# How does a minibinder fit the surface of Rsd?

A phenylalanine sits among acidic side chains on a helical face of the target, Rsd, the regulator of RNA polymerase sigma(70) from Alteromonadales. An 87-residue minibinder is modelled against this face. All structures and binding effects here come from computation rather than experiment.

Target sequence: MLSRNQEAKQRWGGQDQAIDRWLEERQLLLVQYCKLLGLPPYTENKGQLPSLENIHEFCETLVDYVSAGHFELYDRISEQAQSIDPKSKQVAEQVYPLIAVTTEAALKFNDTYGDAESDEQLKHFDADLSAVGEAIEARLELEDKLLQLLSHGELIEENTL

Starting binder: MSEREELIERLRNLVREGIMAGEPREAIPLMVEIIEKVAENEELLKEVREQYKKYKNNPTKKTYKETFMTLKDAVFEIRREERKRRQ

This is the structural model for those sequences.
Amino acid sequence: MLSRNQEAKQRWGGQDQAIDRWLEERQLLLVQYCKLLGLPPYTENKGQLPSLENIHEFCETLVDYVSAGHFELYDRISEQAQSIDPKSKQVAEQVYPLIAVTTEAALKFNDTYGDAESDEQLKHFDADLSAVGEAIEARLELEDKLLQLLSHGELIEENTL
Amino acid sequence: MSEREELIERLRNLVREGIMAGEPREAIPLMVEIIEKVAENEELLKEVREQYKKYKNNPTKKTYKETFMTLKDAVFEIRREERKRRQ
């Protein structure tokens, strides 16, 4: 997931302020996820229950990510799809329902862990963290398709792809 | 469940609905009303009132989104304060 976002930053970064904000928020989410899993550079956390503070912080970042940073970009894709590019409309119509499924998964994770107050509420945390990680990965793939529409909104114009 | 706890749960549900349902503009004044009842942080209330005034003065898709995000952040702060009260 982090390497995918680094590739997206290399491909689309620096071209649009809203895309840059999107990719930076994605990076923050992925760093916090890796911290909870004990992935490098947070290897010392591996095999330990994370602190409630780190769990709450991840939940807030997760909800922020799925709720906010993309309204401007979704609006631009919708405008592009309606007025210029019927292929963009088809892609958006296929992608948005699948993104909504990942949004629901994120909100369910937050419902369980966003107000957790004790380690007993973390009984299933490892499995639930893995499941929300799969939803995040699926969402990143779907969002990259949308990023392609924004930066290569001229797929029909034949200048690149 | 106390009236305060019920109101905070309503706020949580309104946030979830706003994320899933796009742009339910009727939720904005309801969320503000509930936040006015439960928020104990005056700085938070000031921010909510200022942003809600901007929305009322110019209710566009952009100001809706800015206002919803402000209200969502306020709800997170209220929930964080409620967790501290239980400790």

Binder helix 1 lies against target Leu107 and Asp111. Helix 4 runs past that phenylalanine, target Phe71, toward target Asp64, Glu60 and Asp115. Every edit is made in the binder, and each variant is compared with the parent sequence, the best design up to that point.

## Arg79Tyr

Binder Arg79, on helix 4, forms a salt bridge with target Asp115. What does tyrosine do in its place?

Prediction: Computed binding drops sharply, and the edit is discarded. The variant has no reliable placement on the target. Besides removing the charge, the edit may introduce a ring too bulky and rigid for this spot.

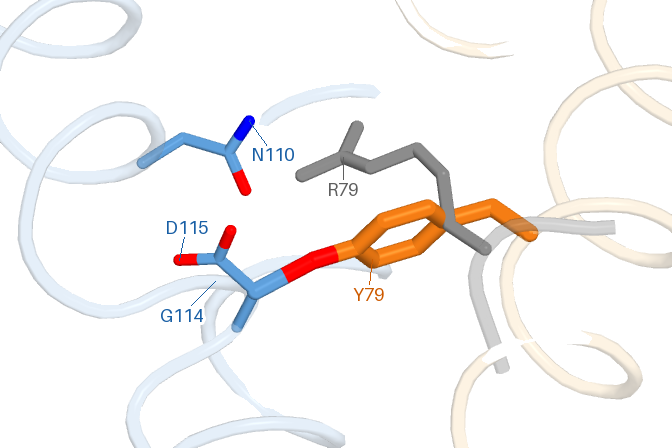
Arg79Tyr, with the old side chain in gray, the new one in orange, and target Asn110, Gly114 and Asp115 in blue. These views use one predicted model apiece and draw its polar contacts as dashes; the text follows the consensus of the predictions, so the two can differ.

## Glu23Asp

Binder Glu23 lies in a loop and makes no lasting contact with Rsd. Does shortening it to aspartate matter?

Prediction: The edit is expected to help, and it joins the parent sequence. Asp23 only grazes target Phe71, but binder Pro24 now rests on that ring, and binder Lys72 meets target Ser67. The shorter side chain may let the loop settle closer.

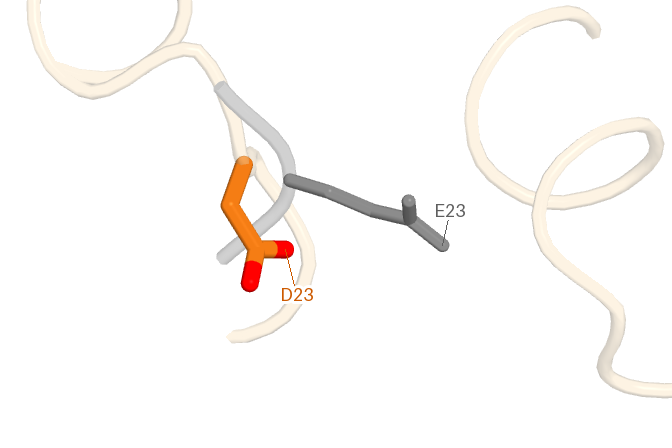
Glu23Asp, with no target residue near enough to draw.

## Phe68Leu and Arg80Tyr

On helix 4, binder Phe68 touches target Phe71, while Arg80 lies along target Glu60 and pairs with its charge. What if they become leucine and tyrosine, respectively?

Prediction: The pair is predicted to destabilize the complex greatly, so neither is kept. No dependable binding arrangement emerges. Losing the ring-to-ring contact, the salt bridge or both could be responsible.

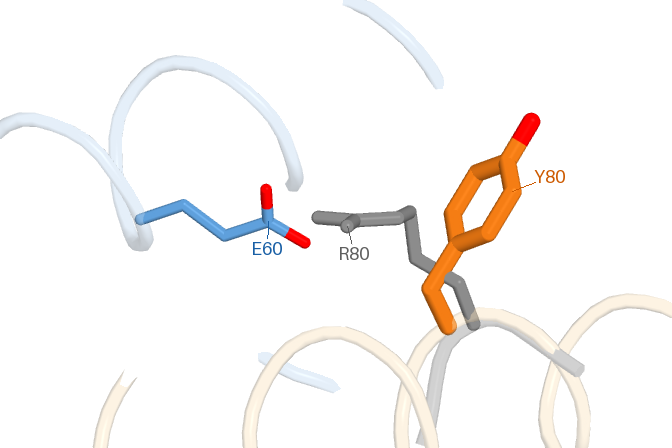
Arg80Tyr beside target Glu60, with the variant overlaid on the parent's pose.

## Phe76Tyr

Binder Phe76, on helix 4, sits against target Glu60 and Val63. How does tyrosine compare?

Prediction: Computed binding goes down, and the parent stands. Tyr76 touches the same residues. Binder Lys65 gains a hydrogen bond to the backbone of target Phe71, but binder Arg83 loses its salt bridge to target Glu60. Making room for the added hydroxyl may shift the helix.

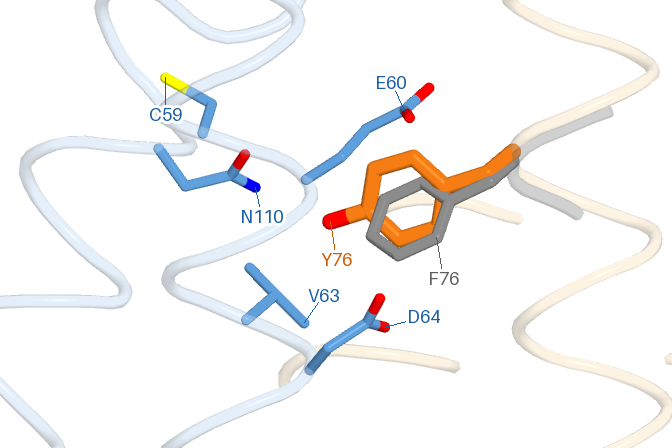
Phe76Tyr among target Cys59, Glu60, Val63, Asp64 and Asn110.

## Phe68Trp

What happens when binder Phe68, which leans on target Phe71, grows into tryptophan?

Prediction: This edit is expected to hurt and is left behind. Trp68 still meets target Phe71, now joined by binder Tyr64, and binder Lys61 gains a salt bridge to target Glu79. Binder Lys65 trades target Asp75 for Glu72, and binder Met69 leaves target Ser67. The larger ring seems to push its neighbors into a less favorable arrangement.

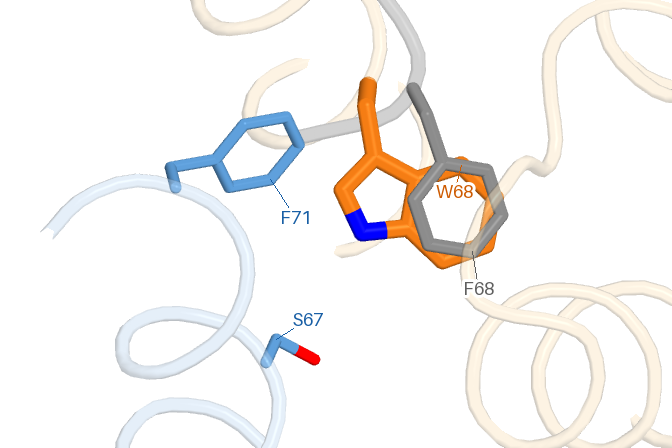
Phe68Trp with target Ser67 and Phe71.

## Ile19Lys

Binder Ile19, on helix 1, nestles against target Ser67 and Leu107. What is the effect of a lysine here?

Prediction: The complex is predicted to be far less stable, so isoleucine stays. The binder cannot be placed with confidence. A likely cause is the cost of taking a charged group out of water and into a largely nonpolar contact.

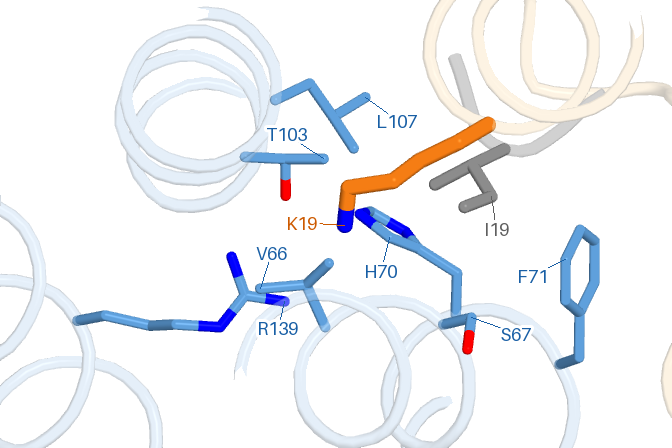
Ile19Lys overlaid on the parent's pose, near target residues including Val66, Ser67, Phe71 and Leu107.

## Phe68Val

How does the binder fare with valine replacing its Phe68, opposite target Phe71?

Prediction: Computed binding falls steeply, and the parent is retained. No trustworthy pose remains to inspect. Valine is probably too short to match the ring's contact, and its branched shape is less suited to a helix.

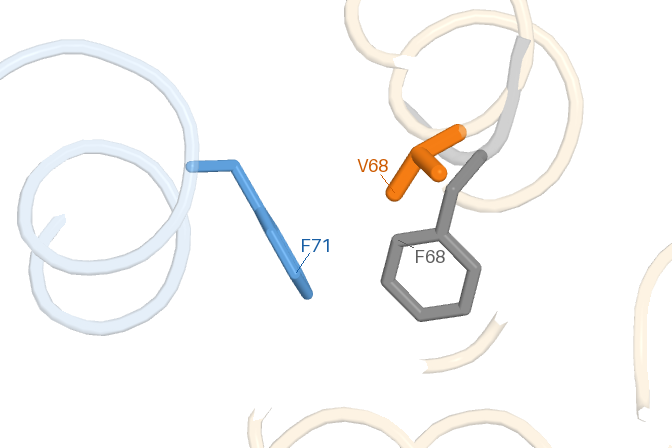
Phe68Val overlaid on the parent's pose, beside target Phe71.

## Arg79Lys

Binder Arg79 pairs with target Asp115. What changes if lysine supplies the positive charge?

Prediction: The swap is predicted to destabilize the complex and is not adopted. Lys79 keeps the salt bridge, and binder Lys65 gains a hydrogen bond to the backbone of target Phe71, so the contacts do not explain the decline. Arginine's broad, flat tip may engage the carboxylate better.

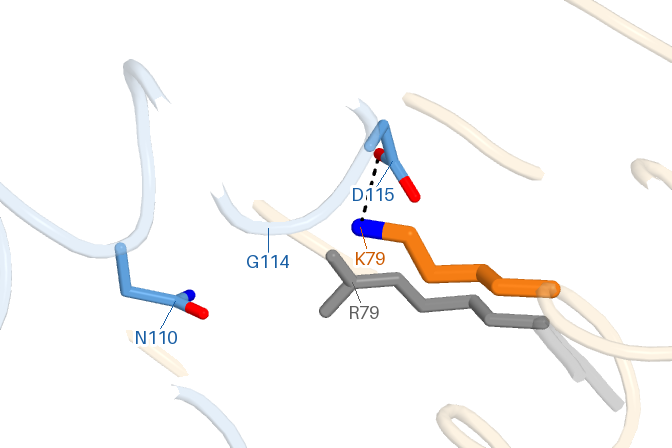
Arg79Lys with target Asn110, Gly114 and Asp115.

## Asp73Met

Binder Asp73, on helix 4, sits near another negative charge, target Asp64. What does neutral methionine do there?

Prediction: It is expected to hurt badly, and aspartate remains. The variant finds no convincing position on Rsd. Removing a repulsion would ordinarily be favorable, so the parent's contacts leave this result unexplained.

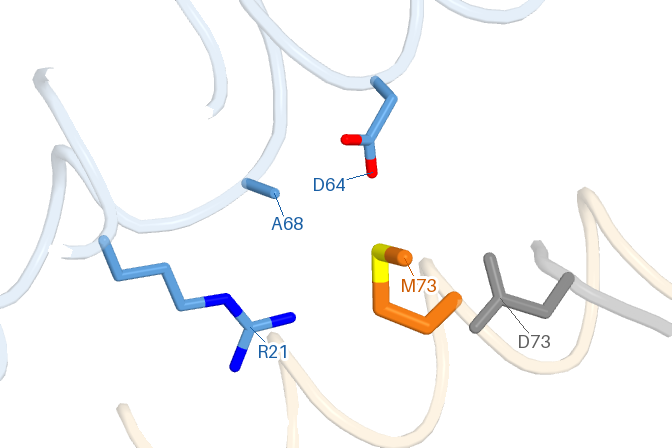
Asp73Met with target Arg21, Asp64 and Ala68.

## Arg79Leu

What if binder Arg79, the salt-bridge partner of target Asp115, becomes leucine?

Prediction: Computed binding decreases, leaving the parent in place. Leu79 only brushes target Asp115. Binder Ile19 reaches target Phe71, but binder Arg12 and Arg16 lose hydrogen bonds to the target backbone at Asp111 and Leu107, respectively. A nonpolar side chain presumably offers this acidic loop little.

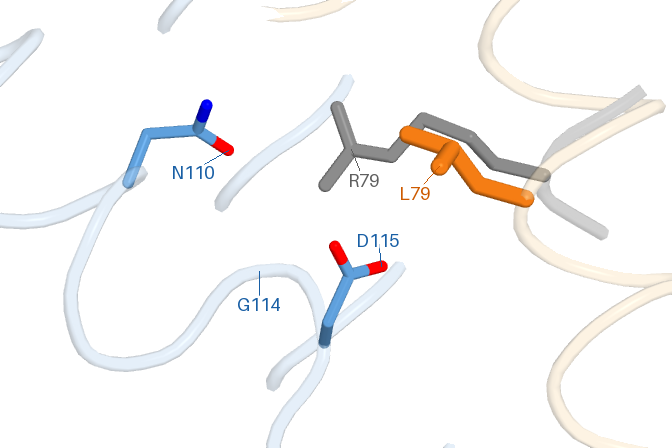
Arg79Leu near target Asn110, Gly114 and Asp115.

## Phe76His

Binder Phe76 contacts target Glu60 and Val63. How does histidine's smaller, polar ring perform?

Prediction: It is predicted to stabilize the complex, and this variant becomes the parent sequence. His76 keeps both contacts and adds a hydrogen bond to target Asp64, while binder Lys72 now touches target Val63. Histidine appears to supply a polar partner without the extra length of tyrosine.

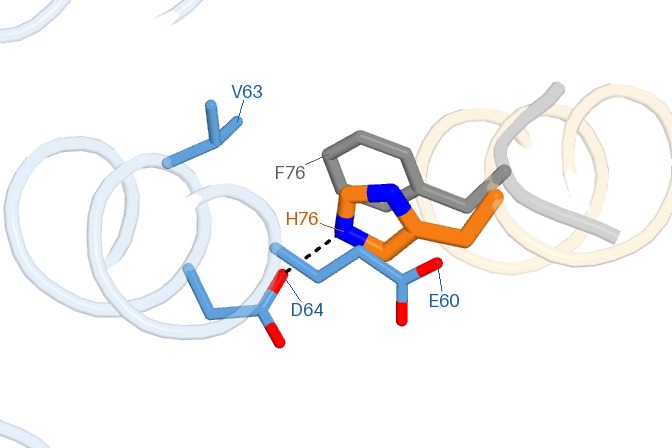
Phe76His with target Glu60, Val63 and Asp64.

## Lys61Pro

Binder Lys61, early in helix 4, forms a salt bridge with target Asp75. What follows from placing proline there?

Prediction: Computed binding is essentially unchanged, and the parent keeps its lysine. Pro61 has no persistent target contact. The lost bridge probably contributes little, and proline is often tolerated near the start of a helix.

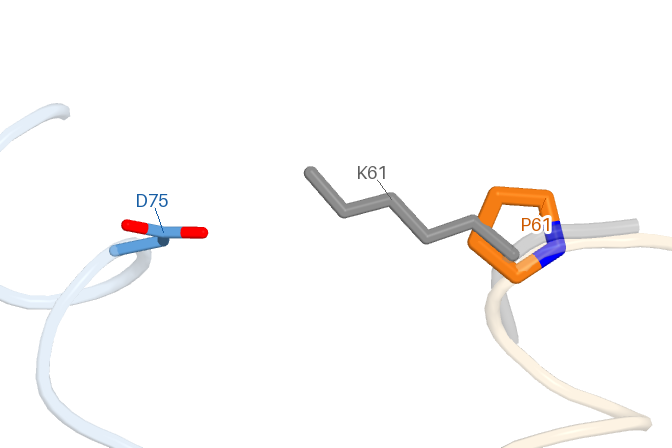
Lys61Pro with target Asp75.

## Glu17Asp and Glu82Asn

Neither binder Glu17, on helix 1, nor Glu82, on helix 4, touches Rsd consistently. What if they become aspartate and asparagine, respectively?

Prediction: Computed binding goes up, and both edits enter the parent sequence. Neither new residue makes a steady contact, so the interface offers no direct explanation. Less negative charge might suit this acidic site, but neither edit can be credited alone.

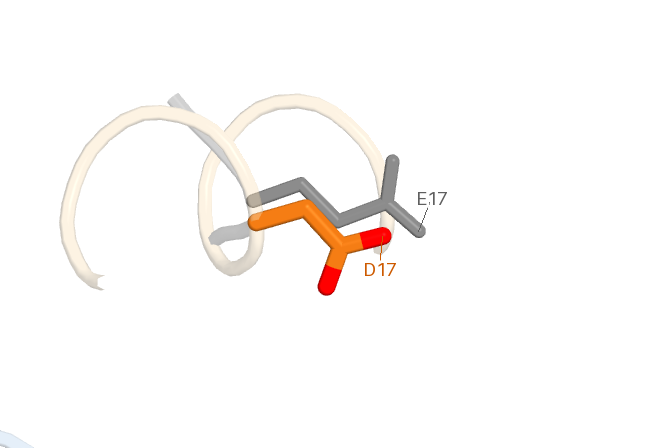
Glu17Asp, with no target residue within drawing range.

## Asp73Glu and Arg80Lys

Binder Asp73 lies near target Asp64, and binder Arg80 rests on target Glu60 in a salt bridge. What comes of swapping them for glutamate and lysine, preserving each charge?

Prediction: Together they are predicted to destabilize the complex severely, and both are dropped. Lys80 keeps the bridge but not the packing. Glu73 approaches target Glu60 as well as Asp64, and binder Glu77 also nears Glu60. Binder Met69 and Lys72 lose contact with target Ala68 and Val63, respectively, and binder Arg83 loses its bridge to Glu60. Added repulsion and looser packing may both contribute, though the edits' effects cannot be separated.

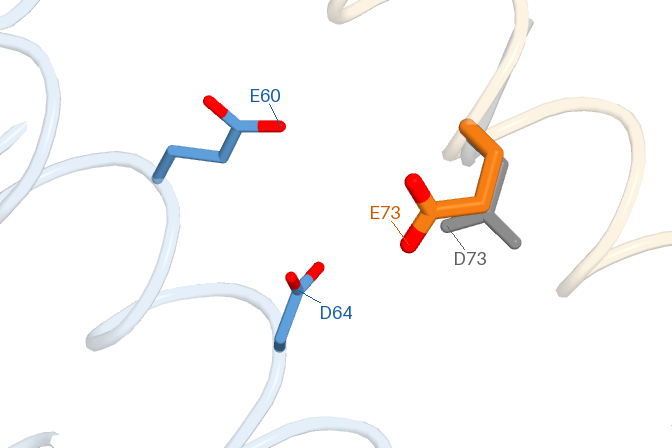
Asp73Glu with target Glu60 and Asp64.

## Arg16Ile and Arg79Ser

Binder Arg16, on helix 1, lies across target Leu107 and pairs with Asp111, while binder Arg79 pairs with target Asp115. How do isoleucine at 16 and serine at 79 fare?

Prediction: The combination is expected to hurt and is not carried forward. Ile16 retains only the Leu107 contact, and Ser79 has no steady partner. Binder Arg12 also loses its bridge to target Asp111, and binder Met20 leaves target Thr103. Reduced charge pairing is a plausible cause, with each edit's share unknown.

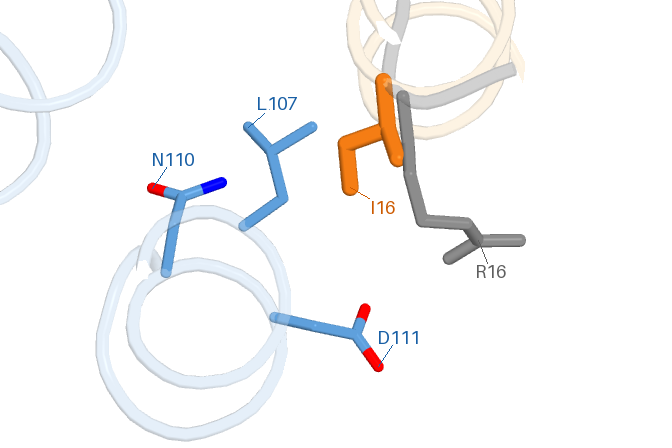
Arg16Ile with target Leu107, Asn110 and Asp111.

## Which design comes out best?

The best design carries Glu17Asp, Glu23Asp, Phe76His and Glu82Asn. Its computed binding is far better than the starting binder's, and its interface is modelled with confidence.

Final binder: MSEREELIERLRNLVRDGIMAGDPREAIPLMVEIIEKVAENEELLKEVREQYKKYKNNPTKKTYKETFMTLKDAVHEIRRENRKRRQ

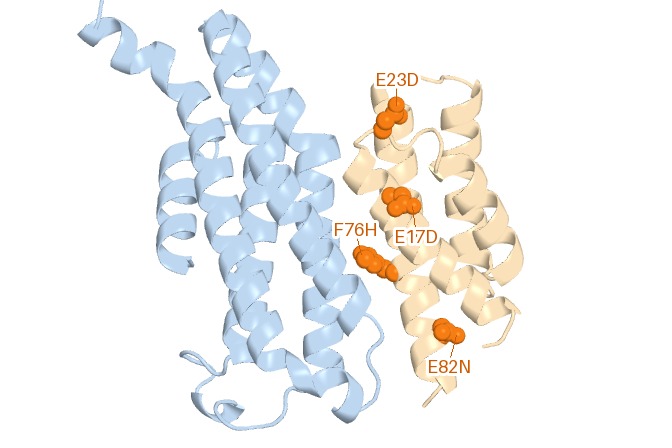
The final complex, with the target pale blue, the binder pale orange, and side chains that differ from the start as orange spheres.

## What does Rsd want from a binder?

The predictions favor a nonpolar center, with binder Ile19, Pro24, Phe68 and Met69 around target Phe71, and binder Ile19 and Met20 on target Leu107. At binder position 68, phenylalanine is preferred to tryptophan or valine. In the nearby binder loop, aspartate at 23 is preferred to glutamate.

Around that center, the modelled interface answers acidic residues with positive or polar ones. Binder Arg12 and Arg16 meet target Asp111, binder Arg79 and Arg83 meet target Asp115, and binder Arg80 meets target Glu60. Target Asp64 takes a salt bridge from binder Lys72 and a hydrogen bond from the compact ring of binder His76. The salt bridge from binder Lys61 appears dispensable.

The predictions argue against lysine at binder position 19, tyrosine at 76, and replacing Arg79, even with lysine. They also favor keeping binder Asp73 despite its like-charged neighbor, since both variants that alter it are expected to bind far more weakly.